# Nanobody mutations at the interface with a flavin reductase family protein

The target is a flavin reductase family protein from Gammaproteobacteria.

Target sequence: MCKTLTTQTETRSLRRRLGQYPTGVAIVTTEGRDGKPVGMTINSFHSISMVPALVGWCIDRHAASYCAFAQAEQFSITVLNEHQADVATRFAQRGADKFHGLRIEPGKPLVIPNGSAWFQCSVFNRFRLGDHLMLIGQVIDSGESQASPLVFAQGAFQSLPSLKAQTLAVSA

Starting nanobody, numbered sequentially: QVQLVESGGGLVQPRGSLRLSCAASGFAYPIYVMSWYRQAPGKEREMVSTINYSGNNINYSDSVKGRFTISRDNAKNTVYLHMNSLKPEDTAVYYCNAESRFFNPWGQGTQVTVSS

A model of the two together, with the target as the first chain:
């Protein structure tokens, strides 16, 4: 016996509770059918497998860039650093100038510069899961920097506190 | 940039009707919940009504049930509040709120005044 319990109040409570789980923040990019870059901010990036190297992320089927990613054969993911909340905000909105000043290599999705890490992926599989499409990528190239990552938690972009300083404070 | 603009407020006599609109722009993701709140002078902002993306999950505060109707037009990214049988206690600034993946902005508000 199964009961459908979703009400407006329960939905808001669920989103609030899900928001307690901290995530990173990433920009996913691909090349649209017209050859122009497409990008959007996500907080659903996760690792799946090491052999083969697989990662995943989800796109809402009503997102503005849904069709581009639903048809993509490759995508890049850039994990934003703690100083890139402005980049996160820019790619979470509609706008013609998202990619202003960025170099685009033909045939490869753009990697956003200066992130904490980046991954170039070929699409491995797709799954329609409720109101989202889950995209699975096989990592074909990746890199990193020493920059600390941007965090999304409790509805806000945030920085990580210093782990060494926080560890010493907790020991008191 | 994401933005909410309310309109449709004004002065109305008791038992009158008004239709408020809130147009959303700049959102790259669906707005999961659109809401109306109101704030009378000297009072806390209170929820009036909420509606989810599909329109199949709607809530009203007890003070407005049976008198107000919320609806949304996803093609125009606009939420409406049809207010009927208005009372002096409905006098307030009415605010639109949107809940999306990364942004939960408020509009500037629209004044509704119900004169006796």
């Amino acid at each position: 016996m199964c009961k459908t319990l979703t009400t407006q109040t329960e939905t808001r409570s669920l989103r609030r509770r899900l928001g307690q789980y901290p995530t990173g923040v990433a920009i996913v990019t691909t090349e649209g059918r017209d050859g122009k870059p497409v990008g959007m901010t996500i907080n659903s990036f996760h690792s799946i497998s090491m052999v083969p190297a697989l990662v995943g992320w989800c796109i809402d089927r009503h997102a503005a860039s849904y069709c581009a990613f639903a048809q993509a054969e490759q995508f890049s993911i850039t994990v934003l650093n703690e100083h890139q909340a402005d980049v996160a905000t820019r790619f979470a909105q509609r706008g013609a100038d998202k990619f202003h000043g960025l170099r685009i290599e033909p045939g490869k999705p753009l990697v956003i510069p200066n992130g904490s890490a980046w991954f170039q992926c070929s699409v491995f599989n797709r799954f329609r899961l409720g109101d989202h499409l889950m995209l699975i990528g096989q990592v074909i190239d990746s890199g990193e920097s020493q920059a600390s990552p941007l965090v999304f938690a409790q509805g806000a972009f945030q920085s990580l506190p210093s782990l060494k300083a926080q560890t010493l404070a907790v020991s008191a | 940039q994401v933005q909410l603009v309310e309109s449709g407020g004004g002065l109305v006599q008791p038992r009158g009707s008004l239709r408020l609109s809130c147009a959303a722009s700049g959102f790259a993701y669906p707005i999961y919940v659109m809401s109306w709140y109101r704030q009378a002078p000297g009072k806390e902002r209170e929820m009036v009504s909420t509606i989810n993306y599909s329109g199949n999950n709607i809530n009203y505060s007890d003070s407005v049930k049976g008198r107000f109707t919320i609806s949304r037009d996803n093609a125009k990214n606009t939420v409406y509040l049809h207010m009927n049988s208005l009372k002096p206690e409905d006098t307030a600034v009415y605010y639109c709120n949107a809940e999306s993946r990364f942004f939960n902005p408020w509009g500037q508000g629209t004044q509704v005044t119900v004169s006796s």

All structures and binding outcomes here are computed by a model rather than measured.

## CDR1 and its neighbours in CDR2 and CDR3

In this binder, Y29I+T50H is predicted to reduce binding sharply. Binder Y29 originally rests against target M40 and A92 and hydrogen-bonds to the target T41 backbone, while binder T50 meets target Q8. The variant has no reliable pose. Isoleucine cannot make that hydrogen bond, though either mutation could be responsible.

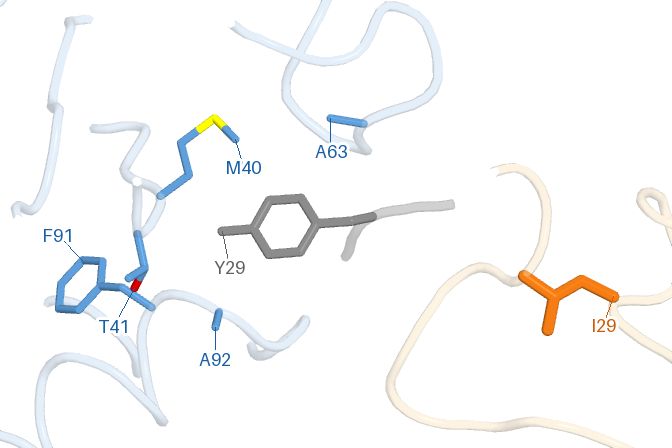
Y29I overlaid on the earlier pose near target M40, T41 and A92, with the old side chain gray, the new one orange and target residues blue. In every panel, a dashed line is a polar contact in that particular model; the text follows the consensus of the predictions, so the two can differ.

With G26N+P30L+F103T, the binder is expected to grip the target far worse. In the starting design, G26 bonds backbone to backbone with target R94, P30 sits against target D60 and H62, and F103 covers target T89, A92 and Q93. The model cannot place the variant confidently, so lost nonpolar coverage from the small threonine is only one possible cause.

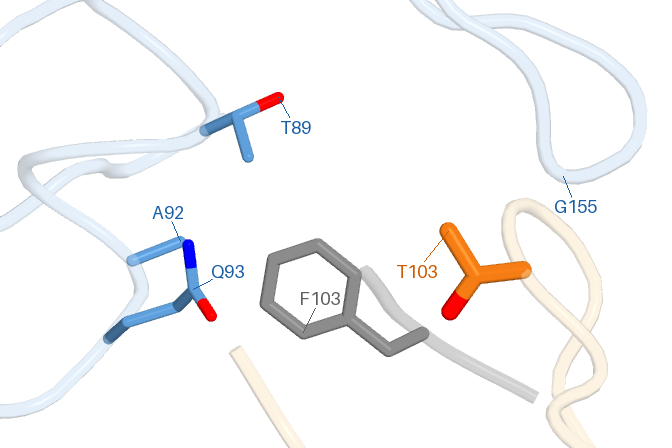
F103T overlaid on the earlier pose near target T89, A92 and Q93.

Per the model, V33F+R101Q probably enhances recognition of the target, and this variant becomes the running best. In CDR1, V33 touches target Q8, whereas the larger F33 lies against target T11, R12 and R15. In CDR3, position 101 trades a hydrogen bond to target H132 for one to target N43. Binder Y32 also gains a hydrogen bond to target D60. Broader packing and the new polar contacts may both help.

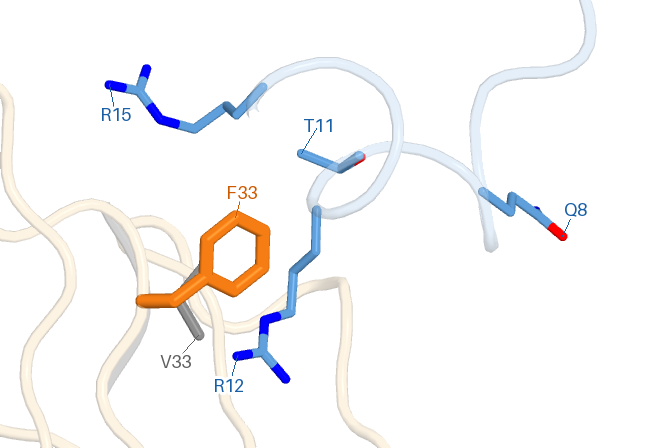
V33F with target Q8, T11, R12 and R15.

If S35W+E99W is made, binding is likely to be much poorer. Binder S35 only grazes target R12, but binder E99 forms a salt bridge with it. No dependable pose emerges. Removing the acid and crowding two large rings near that arginine plausibly disrupts the fit.

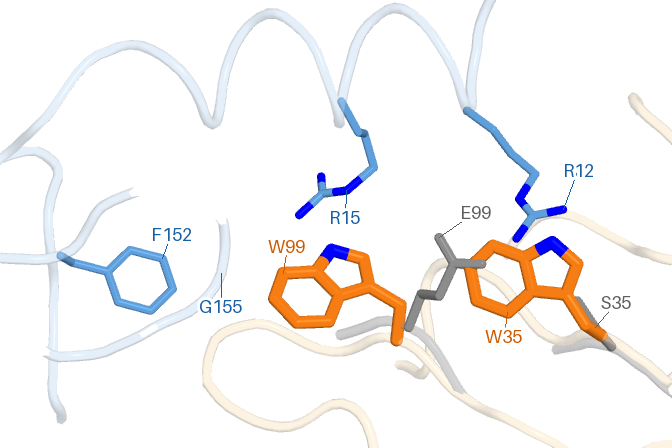
S35W+E99W overlaid on the earlier pose near target R12, R15 and F152.

In this binder, Y53R+F103L leaves predicted binding about the same and is not kept. In CDR2, R53 hydrogen-bonds to target H62 where tyrosine leans on it. Binder L103 covers target T89, A92 and Q93 as phenylalanine does, suggesting that a ring is unnecessary. Binder A28 gains packing and a backbone bond with target A92, while binder Y32 loses its bond to target D60.

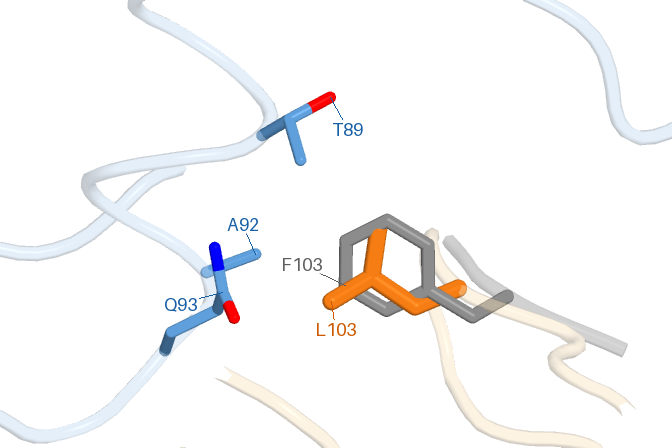
F103L with target T89, A92 and Q93.

With P30L+F33W+F102L, the modelled grip on the target is far worse. In the running best, F102 nestles among target T41, I42, N43, A92, F152 and F157, while P30 and F33 provide CDR1 packing. Leucine may underfill the site around 102, but the variant has no trustworthy pose and the cause is unresolved.

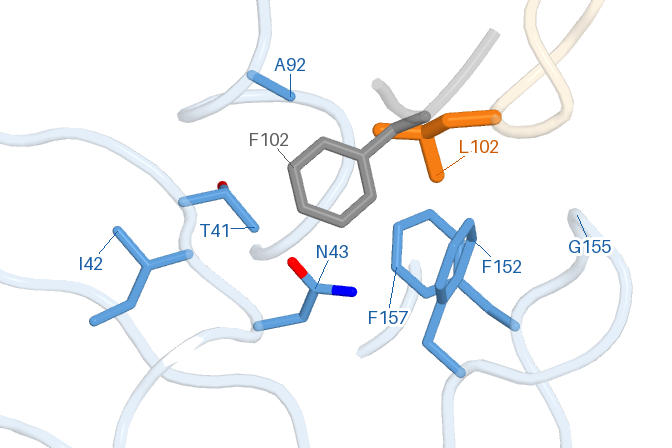
F102L overlaid on the earlier pose near target I42, F152 and F157.

Per the model, A28L+S35P+Y53I probably impairs recognition severely. Binder A28 bonds to the backbone of target A64 and touches target Q93, binder S35 lies near target R12, and binder Y53 meets target H62. The variant's placement is uncertain. Leucine might crowd the close backbone approach, or proline might distort the nanobody's strand.

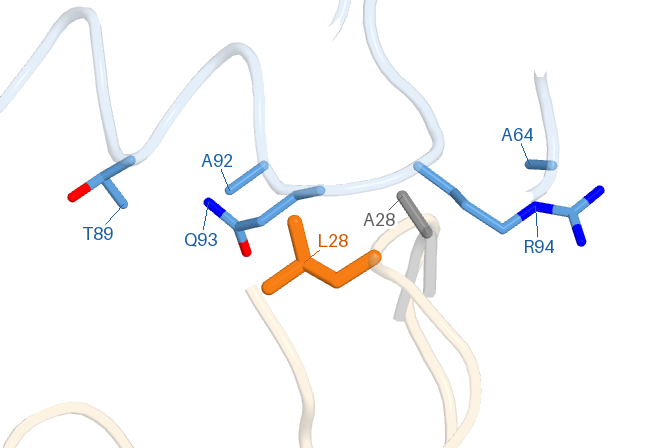
A28L overlaid on the earlier pose near target A64, A92 and Q93.

## Around target T11, D60 and H62

If G26A+F33W+Y53M is made, binding is likely to be comparable, and the running best stands. Binder A26 retains the backbone bond to target R94, and binder M53 still contacts target H62. Binder W33 keeps target T11 and R12 but loses R15, and binder Y29 loses contact with target A92. This tolerance of W33 points toward P30L or F102L in the earlier loss.

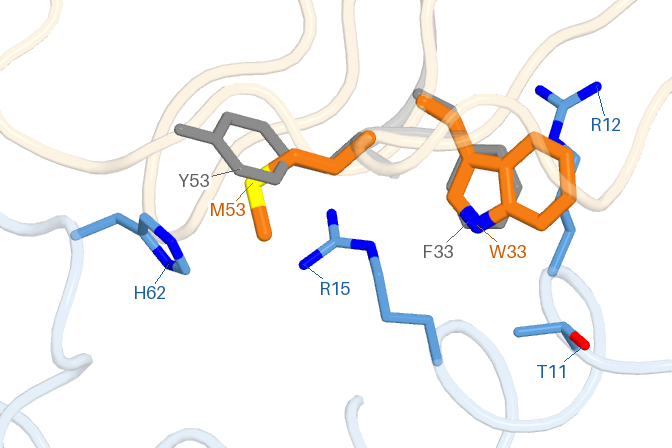
F33W+Y53M with target T11, R12, R15 and H62.

In this binder, Y53R+N57E is not expected to alter binding appreciably and is not carried forward. Binder R53 exchanges packing against target H62 for salt bridges with target E10, D60 and D131, plus a backbone bond to E10. Binder E57 rests on target T11, where N57 makes a hydrogen bond. Binder Y32 again loses its bond to target D60. Lost bonds and the cost of desolvating charges may offset the bridges.

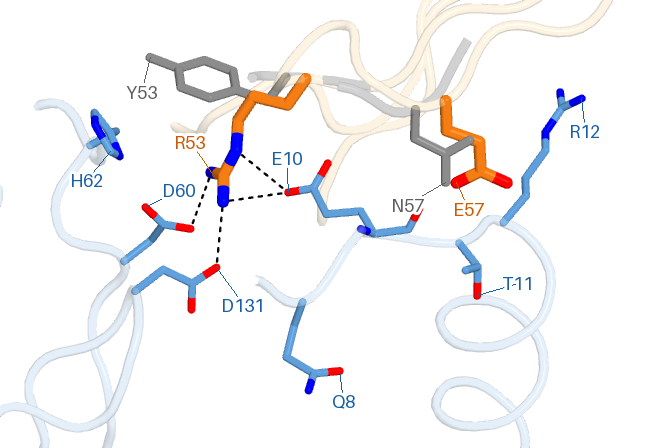
Y53R+N57E with target E10, T11, D60, H62 and D131.

With Y32K+N57E, the binder is predicted to grip the target worse. In CDR1, Y32 lies against target R15 and hydrogen-bonds to target D60, whereas K32 offers just a salt bridge to D60. Binder E57 again replaces a hydrogen bond to target T11 with packing. Since the preceding variant tolerates N57E, loss of the tyrosine is the likelier cause.

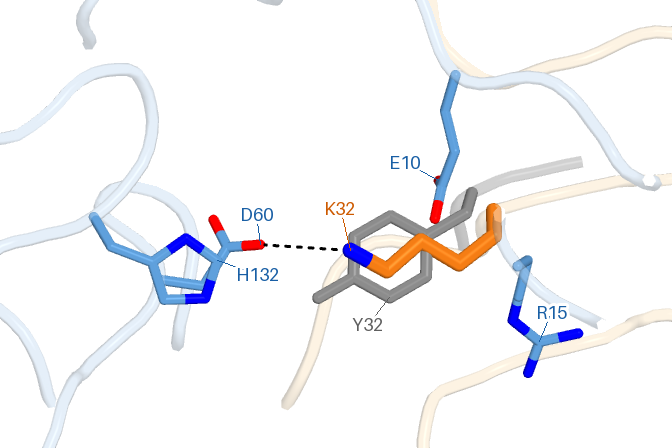
Y32K with target E10, R15, D60 and H132.

## Around target T41 and A92

Per the model, Y29H+Y53R+N57E probably leaves recognition intact, and the running best is unchanged. Binder H29 preserves the tyrosine's contacts, including the backbone bond to target T41, and adds packing there. Binder R53 pairs with target D60 and D131, and binder E57 bonds to the target T11 backbone. Binder A28 gains target A92, while binder Y32 loses its bond to target D60. Y53R+N57E alone fares similarly, so histidine appears an even substitute here.

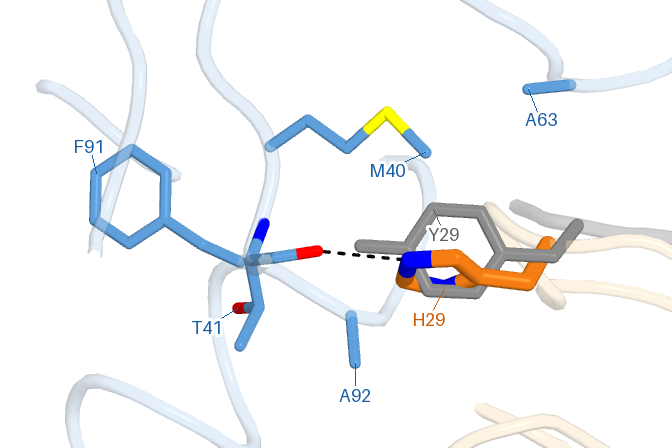
Y29H with target M40, T41 and A92.

If Y29H+N57E+F103L is made, binding is likely to be better, and this variant becomes the running best. Binder H29 again adds packing against target T41, and binder E57 rests on target T11. Binder L103 keeps target T89 and A92 but releases Q93, while binder A28 gains packing and a backbone bond with target A92. Each mutation has appeared in a neutral variant alongside Y53R, so either this combination or keeping Y53 may matter.

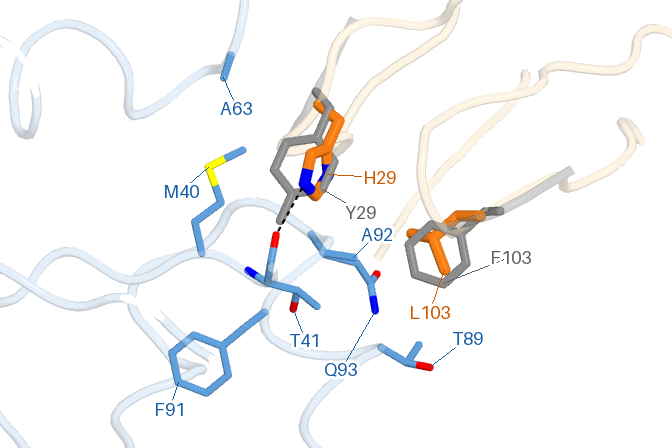
Y29H+F103L with target M40, T41, T89 and A92.

In this binder, S100N+L103I greatly reduces computed binding. The backbone of binder S100 hydrogen-bonds to target R15, which N100 scarcely reaches. Binder I103 only skims target T89, A92 and Q93, losing leucine's packing. Branching nearer the backbone may fit this helical surface poorly, though both CDR3 positions lose contact together.

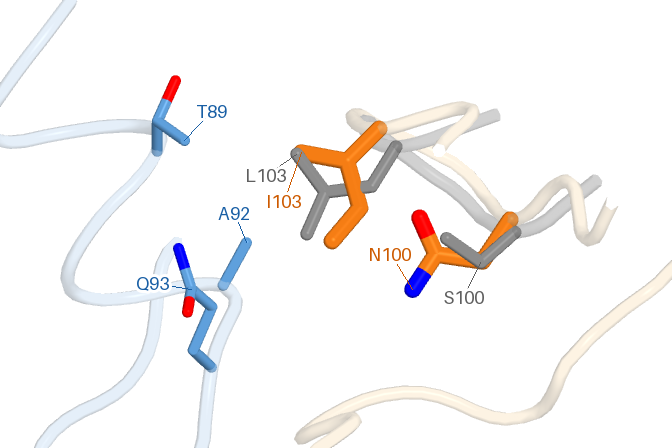
S100N+L103I with target T89, A92 and Q93.

With Y53H+S100Y, the binder is expected to hold the target far less well. The mutated positions normally supply packing against target H62 and the backbone bond to target R15, and the model finds no convincing arrangement for the variant. As with asparagine, a side chain larger than serine at 100 may disturb CDR3.

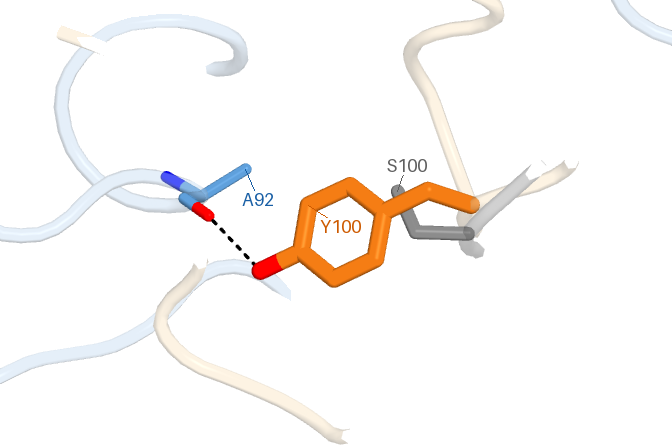
S100Y overlaid on the earlier pose near target A92.

Per the model, F27V+A28N probably weakens recognition greatly. Binder position 27 makes only glancing contact before and after. Binder N28 keeps the backbone bonds to target A64 and A92 and adds hydrogen bonds to target A64 and S65, but loses alanine's packing against target A92 and Q93. Binder Q1 and V2 lose their bonds to target Q93, and binder H29 its packing against target T41. The added bonds apparently cannot repay the disturbance nearby.

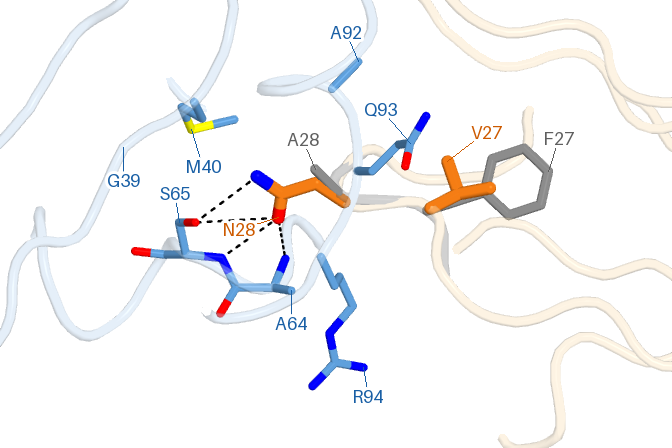
F27V+A28N with target A64, S65, A92 and Q93.

If F27Y+E57D+F102L is made, predicted binding is much poorer. Binder Y27 remains marginal, and the shorter D57 hardly reaches target T11. Binder L102 keeps target T41, I42, N43 and F152 but loses A92 and F157, while binder H29 loses packing against target T41. Both variants carrying F102L fare badly, suggesting that this site prefers the full ring, although neither isolates it.

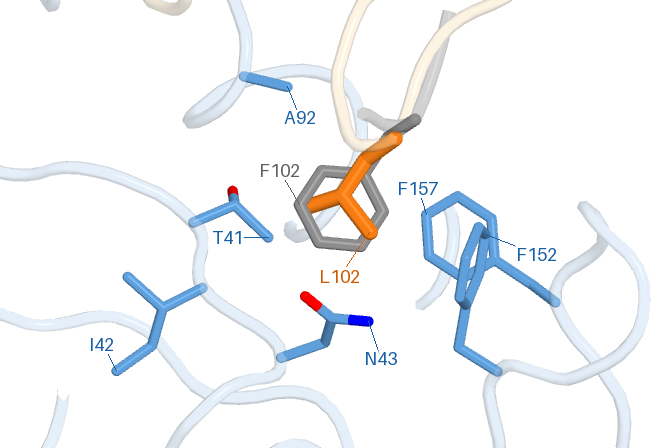
F102L with target T41, I42, N43, A92, F152 and F157.

## The target's N-terminal segment

In this binder, F33Y+G55K+N56D makes little difference to modelled binding and is not retained. Binder Y33 keeps target T11 and R12 and adds a hydrogen bond to the R12 backbone. Target R15, however, loses both the ring's packing and its bond to binder S100, which may cancel the gain. CDR2 positions 55 and 56 have no consistent target contact in either form.

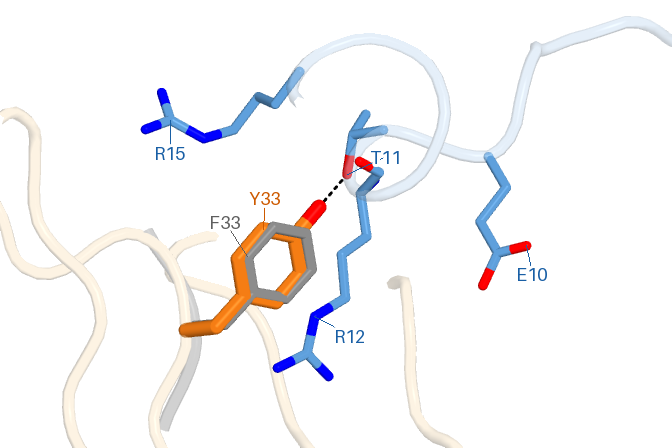
F33Y with target E10, T11, R12 and R15.

With E57H+S100Y, the predicted grip is far worse. In the running best, E57 lies against target T11 and S100 bonds to target R15, but the variant cannot be positioned reliably. S100Y is shared with another large loss, making it the stronger suspect without clearing E57H.

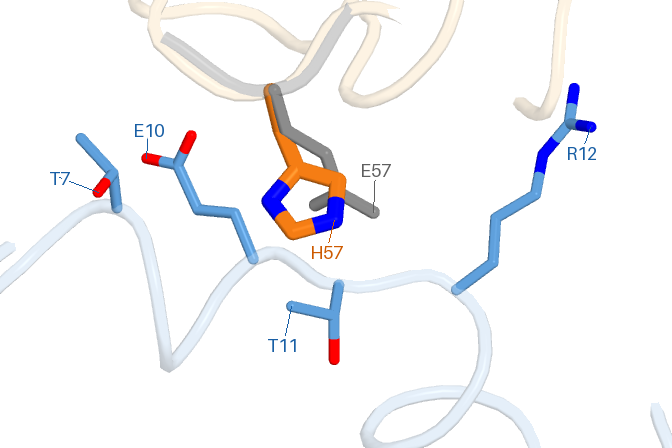
E57H overlaid on the earlier pose near target T7, E10, T11 and R12.

## The whole interface

The best design overall carries Y29H+V33F+N57E+R101Q+F103L. It is predicted to bind far better than the starting nanobody, with moderate confidence in its modelled interface.

Final sequence: QVQLVESGGGLVQPRGSLRLSCAASGFAHPIYFMSWYRQAPGKEREMVSTINYSGNEINYSDSVKGRFTISRDNAKNTVYLHMNSLKPEDTAVYYCNAESQFLNPWGQGTQVTVSS

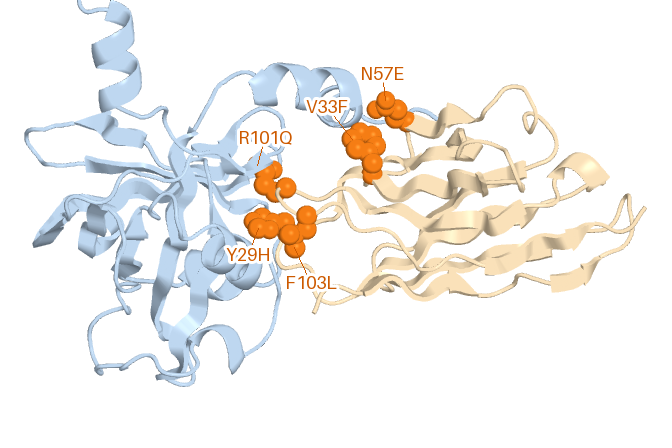
The final complex, with the target pale blue, the binder pale orange and side chains that differ from the start as orange spheres.

The predictions favor an interface carried by CDR1 and CDR3. In CDR1, that means a small A28 against target A64 and A92, a hydrogen-bonding ring at 29 beside target M40 and T41, and P30 by target D60 and H62. It also means Y32 and an aromatic residue at 33 along target T11, R12 and R15. In CDR3, they favor an acidic E99 for target R12, a small S100 near target R15, a polar Q101 for target N43, an aromatic F102 by target F152 and F157, and leucine or phenylalanine at 103 against target T89 and A92.

Binder positions 53, 55 and 56 appear more permissive, and extra salt bridges from 53 bring no predicted gain. The predictions argue against enlarging 28 or 100, replacing P30 or E99, removing the rings at 29, 32 or 102, putting tryptophan or proline at 35, and using β-branched residues at 103. Each of these preferences is inferred from mutations made in combination.